Designing a minibinder against YlaC

The target is the RNA polymerase sigma factor YlaC from Paenibacillaceae, or possibly one domain of it.

Target sequence: MVMAVKQDGKENPSVAIETDYYEARDFPELYDEYFDRVNRYLRCRVHSSWDADDLTTSVFLKALEKFDQYSRRSPFASWIFRIAHNTFIDFVRKVREYPTEAEELLFIEADDEYQPELRVLSKEEMTLLRTRLNMLSQDQRDVLTLRFFADLKISQVAEVLGKSESSVKMISHRGIKVLQSFYEEGDRHEG

Starting binder: MKEDLKKMFSLQLSKFENGKVSKRRFTAFMSEFFKFLSDYPDDPEIVEMAKKYKKETDEALKKH

The two are predicted to dock like this:
Amino acid sequence: MVMAVKQDGKENPSVAIETDYYEARDFPELYDEYFDRVNRYLRCRVHSSWDADDLTTSVFLKALEKFDQYSRRSPFASWIFRIAHNTFIDFVRKVREYPTEAEELLFIEADDEYQPELRVLSKEEMTLLRTRLNMLSQDQRDVLTLRFFADLKISQVAEVLGKSESSVKMISHRGIKVLQSFYEEGDRHEG
Amino acid sequence: MKEDLKKMFSLQLSKFENGKVSKRRFTAFMSEFFKFLSDYPDDPEIVEMAKKYKKETDEALKKH
């Protein structure tokens, strides 16, 4: 049942290729379905939940602008997380190049409002997670966050990062070993 | 694109009015949404969309 016979708005241009049905849904449905996954991924990558929320919206607006070019030969997950990863990289580069703007952002409003779609981790848990992620190399962090917070398969992570699957597997293995050293050090709260 | 922009806006507004998204996330969405629309100053439909939706956004935030 891989071809998931969706009766997506048949306003589609009727291109008769098997991959046209790969994710045969309109953009608003895909936006609604993937919003939480993209936001969770970005919240683990950036320190400020305000920035993560802004970036999440930016990701989907960029995706909308390019949606007519999405060939549907690859899963939407791979496509959207490539945009998310690139948006994150641009954000980090921009902050490094223009640090003055970053210092002006003083948000008074708390970000711990109840948000059902974000019940996975508390603020304290996210801080600890970020600390542990910062111990990873850049490649390890990229691979592991896409694997575990974007819930991507190795092949999808490879596509997003432009790496071979064997490279992704090796980076993932090494990153897990680094994380395991932290868990064994604090193993007493595994249960 | 324009129809999808309208649907995205309507979805977020509805979520906010129904308490499904916080004021903070709604404001973050709208900030980026209007920034995106401002990148198309030569498209009269997008310019009009921005004017209309900014008024609706302000009204929604005022009620909340």

All structures and binding outcomes here come from prediction, and none has been measured.

1. What happens when the starting binder takes L11S and R25D? The calculation disfavors the pair. Binder Leu11 only grazes target Asp32, but Arg25 rests against the target's Phe35 and Leu118 and hydrogen bonds to its Asn39. A short, negative aspartate probably cannot do the same, though the variant has no reliable placement to confirm this.

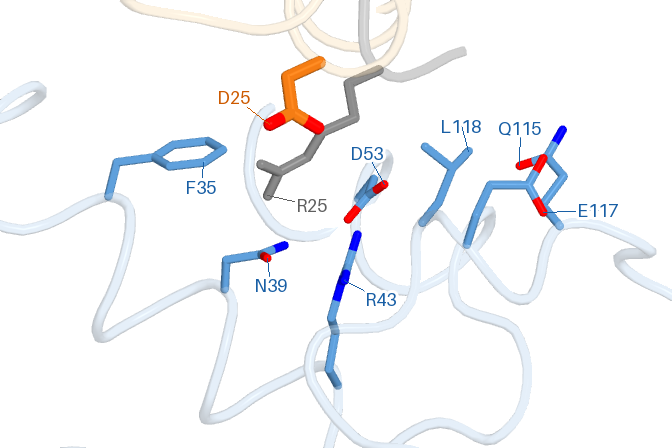
R25D near target Phe35, Asn39 and Leu118, with the old side chain gray, the new one orange and target residues blue. These views use one predicted model apiece and draw its polar contacts as dashes; some don't hold up in repeat predictions, and the text doesn't count them.

2. Does Q12M make a difference? Predicted binding stays about level. Binder Gln12 hydrogen bonds to target Tyr31, whereas methionine merely brushes it, and binder Arg24 also loses its salt bridge to target Asp53. The contacts do not explain why these losses are tolerated, and the change is not kept.

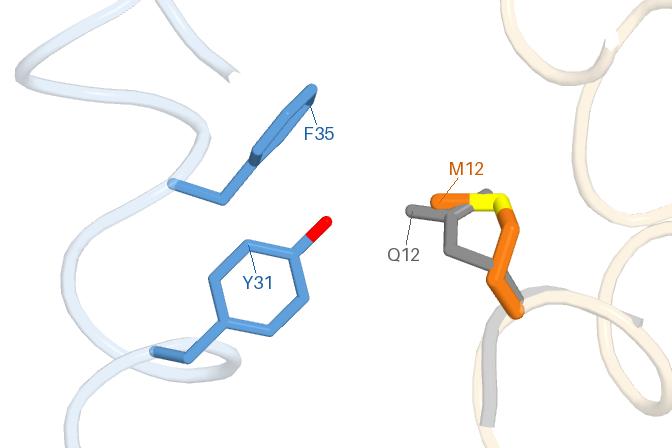
Q12M beside target Tyr31 and Phe35.

3. How do L11I and A28E fare together? The calculation has no clear preference, so neither is adopted. Binder Ile11 gains contact with target Tyr31, and Glu28 reaches the target's Trp50 and Asp54. Placing one negative charge beside another at Asp54 may offset the added packing.

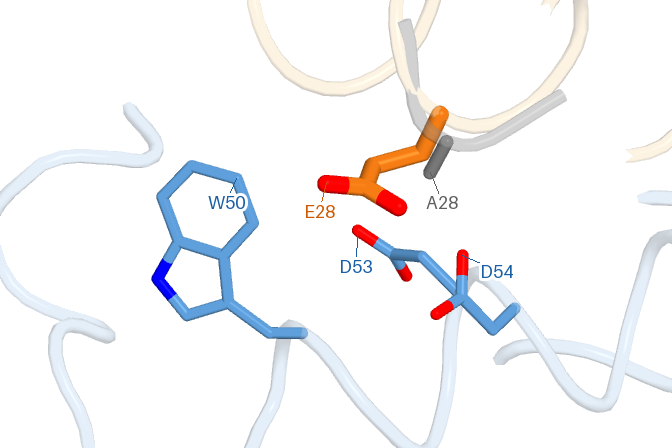
A28E with target Trp50, Asp53 and Asp54.

4. What about L5F with Y40D? This variant is predicted to diminish binding. In the current lead, binder Leu5 lies against target Leu64, and binder Tyr40 hydrogen bonds to target Glu65. Aspartate could repel that glutamate, or phenylalanine could crowd the leucine, but the modelled complex is too uncertain to tell.

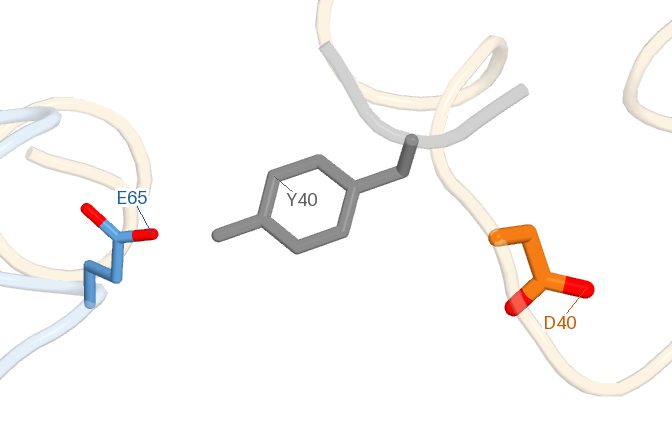
Y40D near target Glu65, with the variant overlaid on the earlier design's pose.

5. Do the larger side chains of D4Y and L11R shift the result? Expected binding is much the same, and the starting design stays. Binder Tyr4 keeps the contact with target Leu64 and adds Phe27 and Phe67, while binder Arg11 meets target Pro28 and forms a salt bridge with Asp32. Extra contacts need not improve a prediction.

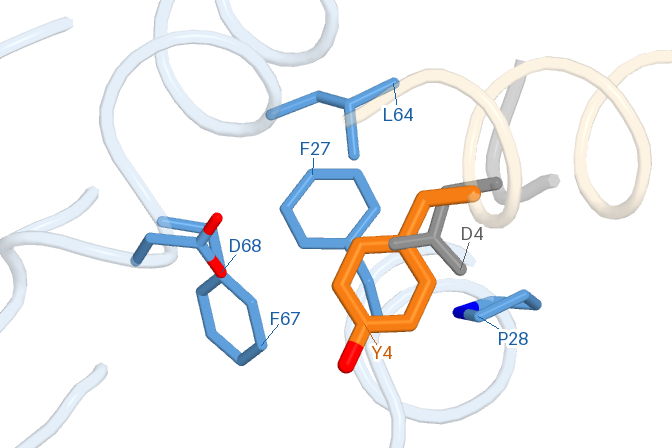
D4Y among target Phe27, Leu64 and Phe67.

6. What follows from K7E and K23R? Predicted binding hardly moves, and neither is retained. Reversing the charge at binder position 7 removes a salt bridge to target Asp26 but preserves contact with Pro28, suggesting that the bridge is dispensable here. Binder position 23 makes no lasting contact with either side chain.

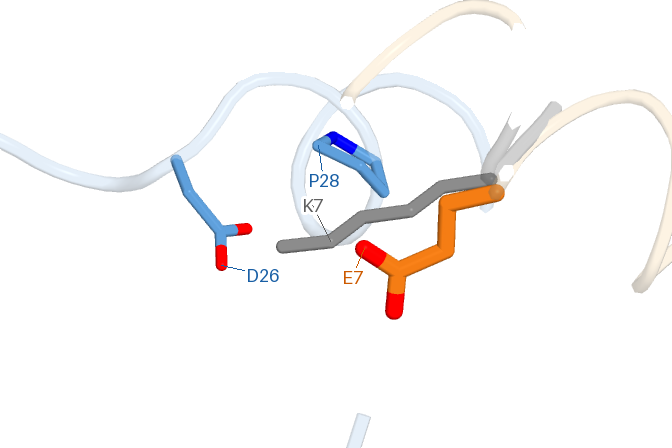
K7E beside target Asp26 and Pro28.

7. How does the binder respond to D4T and M8N? The variant is disfavored by the calculation. In the current lead, Asp4 touches target Leu64, and Met8 sits against the target's Phe27 and Tyr31. A short, polar asparagine plausibly suits those rings less well, although no dependable complex emerges and the threonine could share the blame.

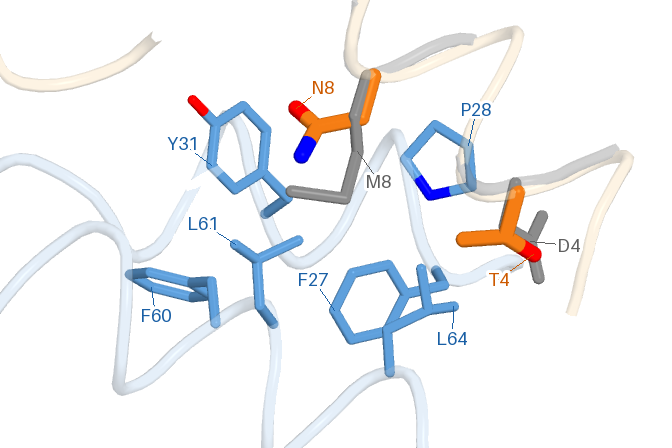
D4T and M8N overlaid on the earlier design's pose, near target Phe27, Tyr31 and Leu64.

8. Where does D4L with R24K lead? Predicted binding diminishes. Binder Arg24 lies near the positive target Arg43, but it also engages the target's Ser49 through a hydrogen bond, Trp50 through packing and Asp53 through a salt bridge. Lysine keeps the charge yet may not reproduce that geometry. The variant cannot be placed with confidence, and D4L may also matter.

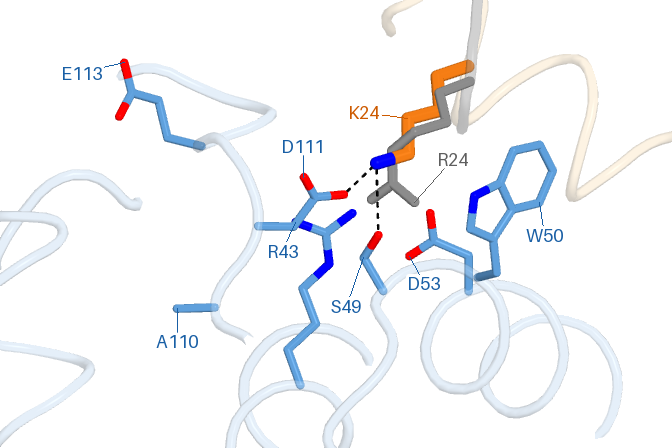
R24K with target Arg43, Ser49, Trp50 and Asp53.

9. What do V21I and A28S do? They are predicted to boost binding greatly, and this variant becomes the current lead. Where binder Ala28 only skims the target, Ser28 hydrogen bonds to both the backbone and side chain of target Asp54. Binder Ile21 just brushes target Glu117. The small hydroxyl group seems the likelier cause, though neither change is tested alone.

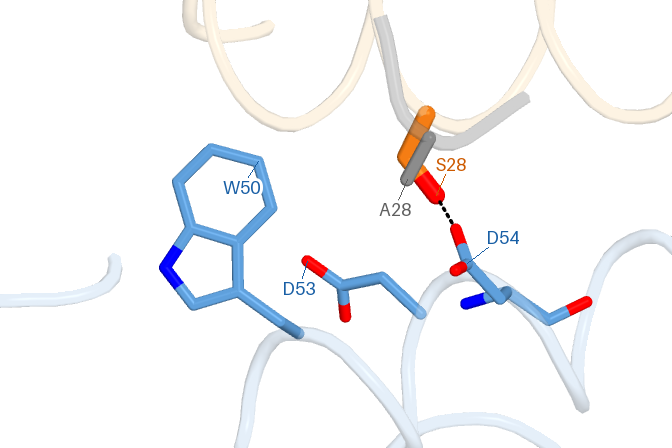
A28S beside target Trp50, Asp53 and Asp54.

10. On this new background, how do K7M and R24S perform? The calculation strongly disfavors them. Binder Met7 still touches target Pro28 but cannot pair with Asp26, and binder Ser24 lets go of target Ser49 and Trp50. A new salt bridge between binder Arg25 and target Asp36 does not compensate. Because variant 6 tolerates losing the Asp26 bridge, serine's short reach is the stronger suspect.

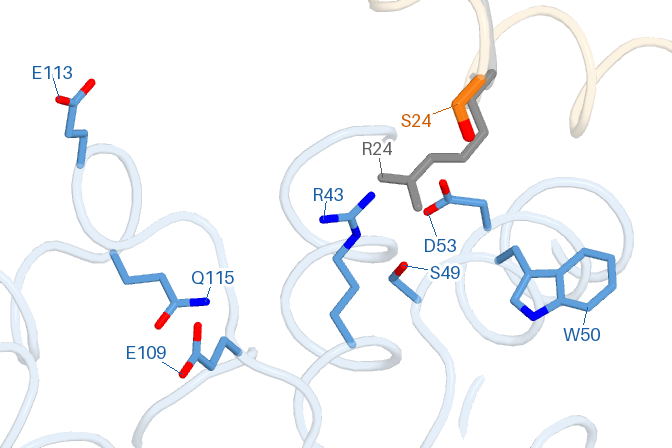
R24S near target Arg43, Ser49, Trp50 and Asp53.

11. What is the effect of D4L with L5Q? Binding is predicted to diminish sharply. Both new side chains still meet target Leu64, but binder Met1 loses touch with it, and binder Tyr40 loses its hydrogen bond to target Glu65. Moving the polar group from position 4 to position 5 may unsettle this end of the interface.

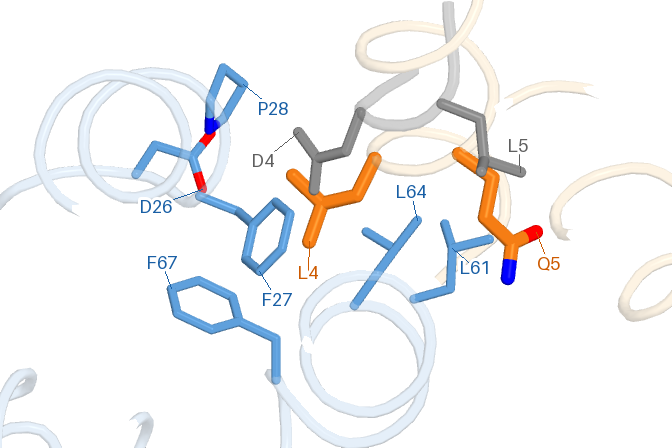
D4L and L5Q near target Phe27, Pro28, Leu61 and Leu64.

12. Does M1L matter on its own? It is heavily disfavored by the calculation. Leucine contacts target Leu64 just as methionine does, while elsewhere binder Arg25 loses its hydrogen bond to target Asn39. The local contacts do not account for so large a drop.

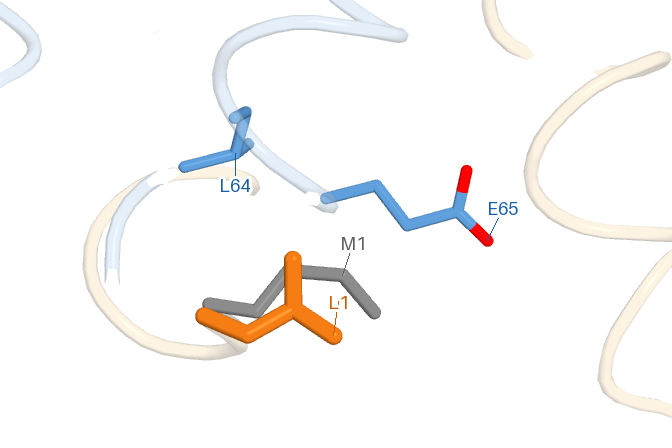
M1L beside target Leu64 and Glu65.

13. What comes of pairing K15I with R24Y? Modelled binding diminishes greatly. Binder Ile15 gives up the salt bridge to target Asp32, and binder Tyr24 keeps contact with target Trp50 but not the hydrogen bond to Ser49. Either polar loss could be responsible, despite a new hydrogen bond from binder Glu32 to target Ser58.

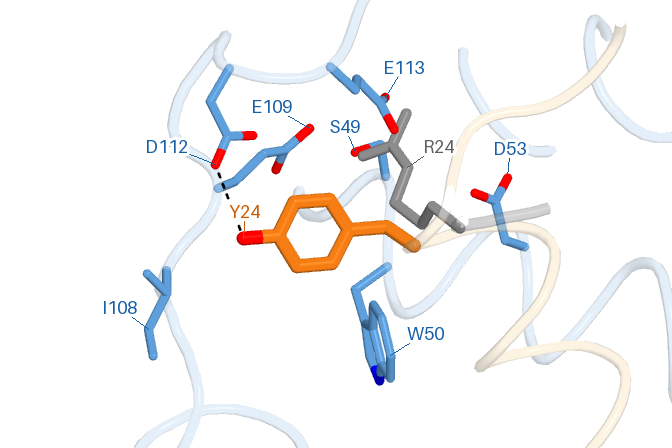
R24Y with target Ser49, Trp50 and Asp53.

14. How about R24Q with E32V? The calculation favors this pair, and both join the current lead. Binder Gln24 hydrogen bonds to target Ser49 and Asp53 and rests on Trp50 and Ala110, without bringing a positive charge near Arg43. Binder Val32 covers target Asp54, Thr57 and Ser58, removing a negative charge from beside Asp54. Relief of repulsion at either site could explain the gain.

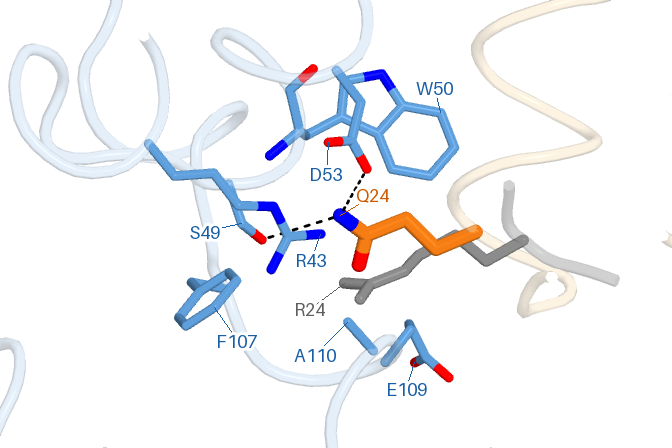
R24Q among target Arg43, Ser49, Trp50, Asp53 and Ala110.

15. What does Q12E bring? It is predicted to boost binding and is carried forward. Like glutamine, binder Glu12 touches and hydrogen bonds to target Tyr31, but its carboxylate may be a better acceptor for the tyrosine hydroxyl. Binder Phe29 also gains contact with that tyrosine, and binder Arg25 no longer sits close to target Arg43.

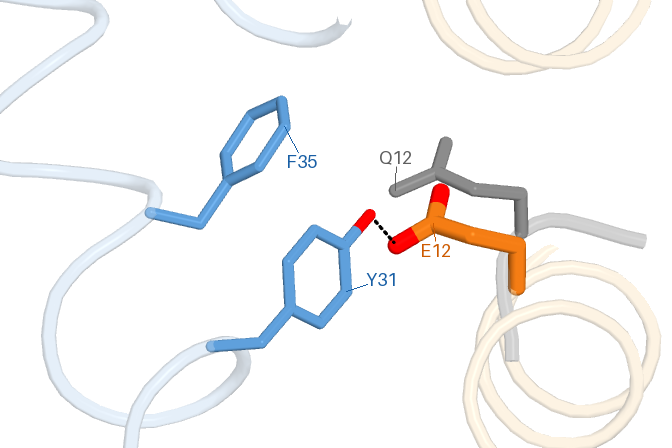
Q12E beside target Tyr31 and Phe35.

16. How does F36L compare with the current lead? The calculation disfavors it. Binder Phe36 spans target Leu61 and Glu65, whereas leucine reaches only Leu61. The broader ring probably covers this stretch of target helix better.

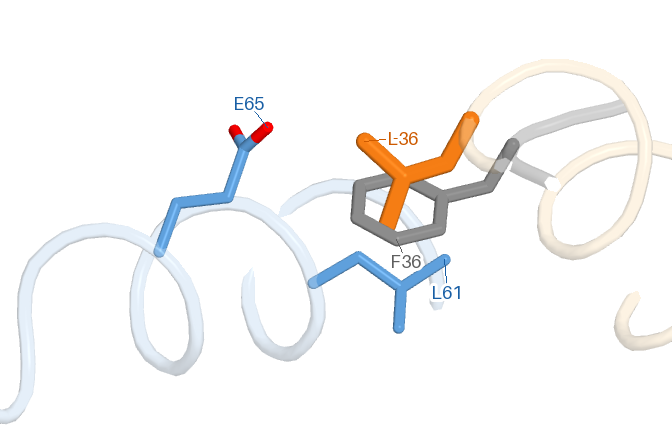
F36L next to target Leu61 and Glu65.

17. What happens with D4V and S28N? They are predicted to diminish binding substantially. Binder Val4 adds contact with target Phe27 and removes a like charge near Asp26. Binder Asn28 still hydrogen bonds to the side chain of target Asp54, but its backbone partner switches from Asp54 to Trp50. That shift may be costly, though the contacts give no clear explanation and the valine may contribute.

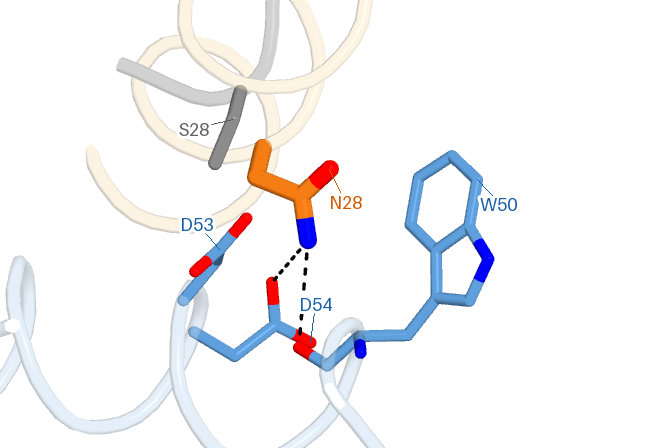
S28N with target Trp50, Asp53 and Asp54.

The best design overall is variant 15, which carries Q12E, V21I, R24Q, A28S and E32V. The calculation favors it far above the start and models its interface with confidence.

Final binder: MKEDLKKMFSLELSKFENGKISKQRFTSFMSVFFKFLSDYPDDPEIVEMAKKYKKETDEALKKH

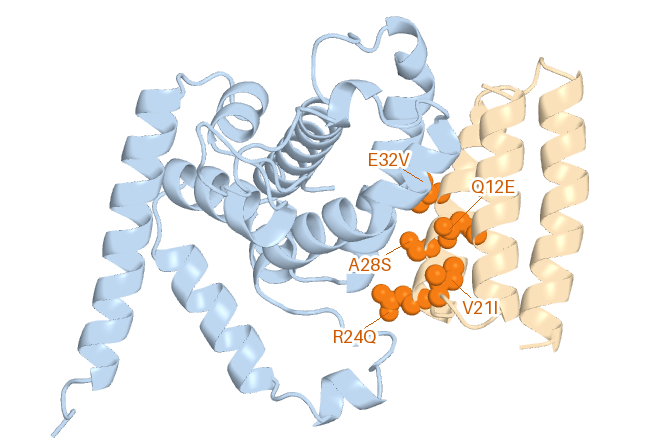
The whole final complex, with the target pale blue, the binder pale orange and side chains that differ from the start as orange spheres.

What, then, does YlaC want from a binder? The predictions favor nonpolar cover for its aromatic and leucine side chains. Binder Met1 and Leu5 meet target Leu64, Met8 meets target Phe27 and Tyr31, Phe29 meets target Tyr31 and Thr57, and Phe36 meets target Leu61 and Glu65. Single changes show that leucine is a poorer predicted substitute at binder positions 1 and 36.

Around the target's Ser49, Trp50, Asp53 and Asp54, the predictions favor neutral binder residues: a glutamine long enough to hydrogen bond at 24, a small hydroxyl at 28 and a compact valine at 32. Each of these preferences rests on paired changes. Charge appears where it has a partner, with binder Glu12 at target Tyr31, Lys15 at target Asp32 and Arg25 at target Asp36. Binder Tyr40 adds a hydrogen bond to target Glu65.

The calculations suggest avoiding polar replacements at binder positions 5 and 8, aspartate at 25 or 40, and lysine, serine or tyrosine at 24, again on paired evidence. No variant that replaces binder Asp4 comes out ahead. Overall, the predictions favor well-placed hydrogen bonds and less repulsion between like charges over simply adding bulk.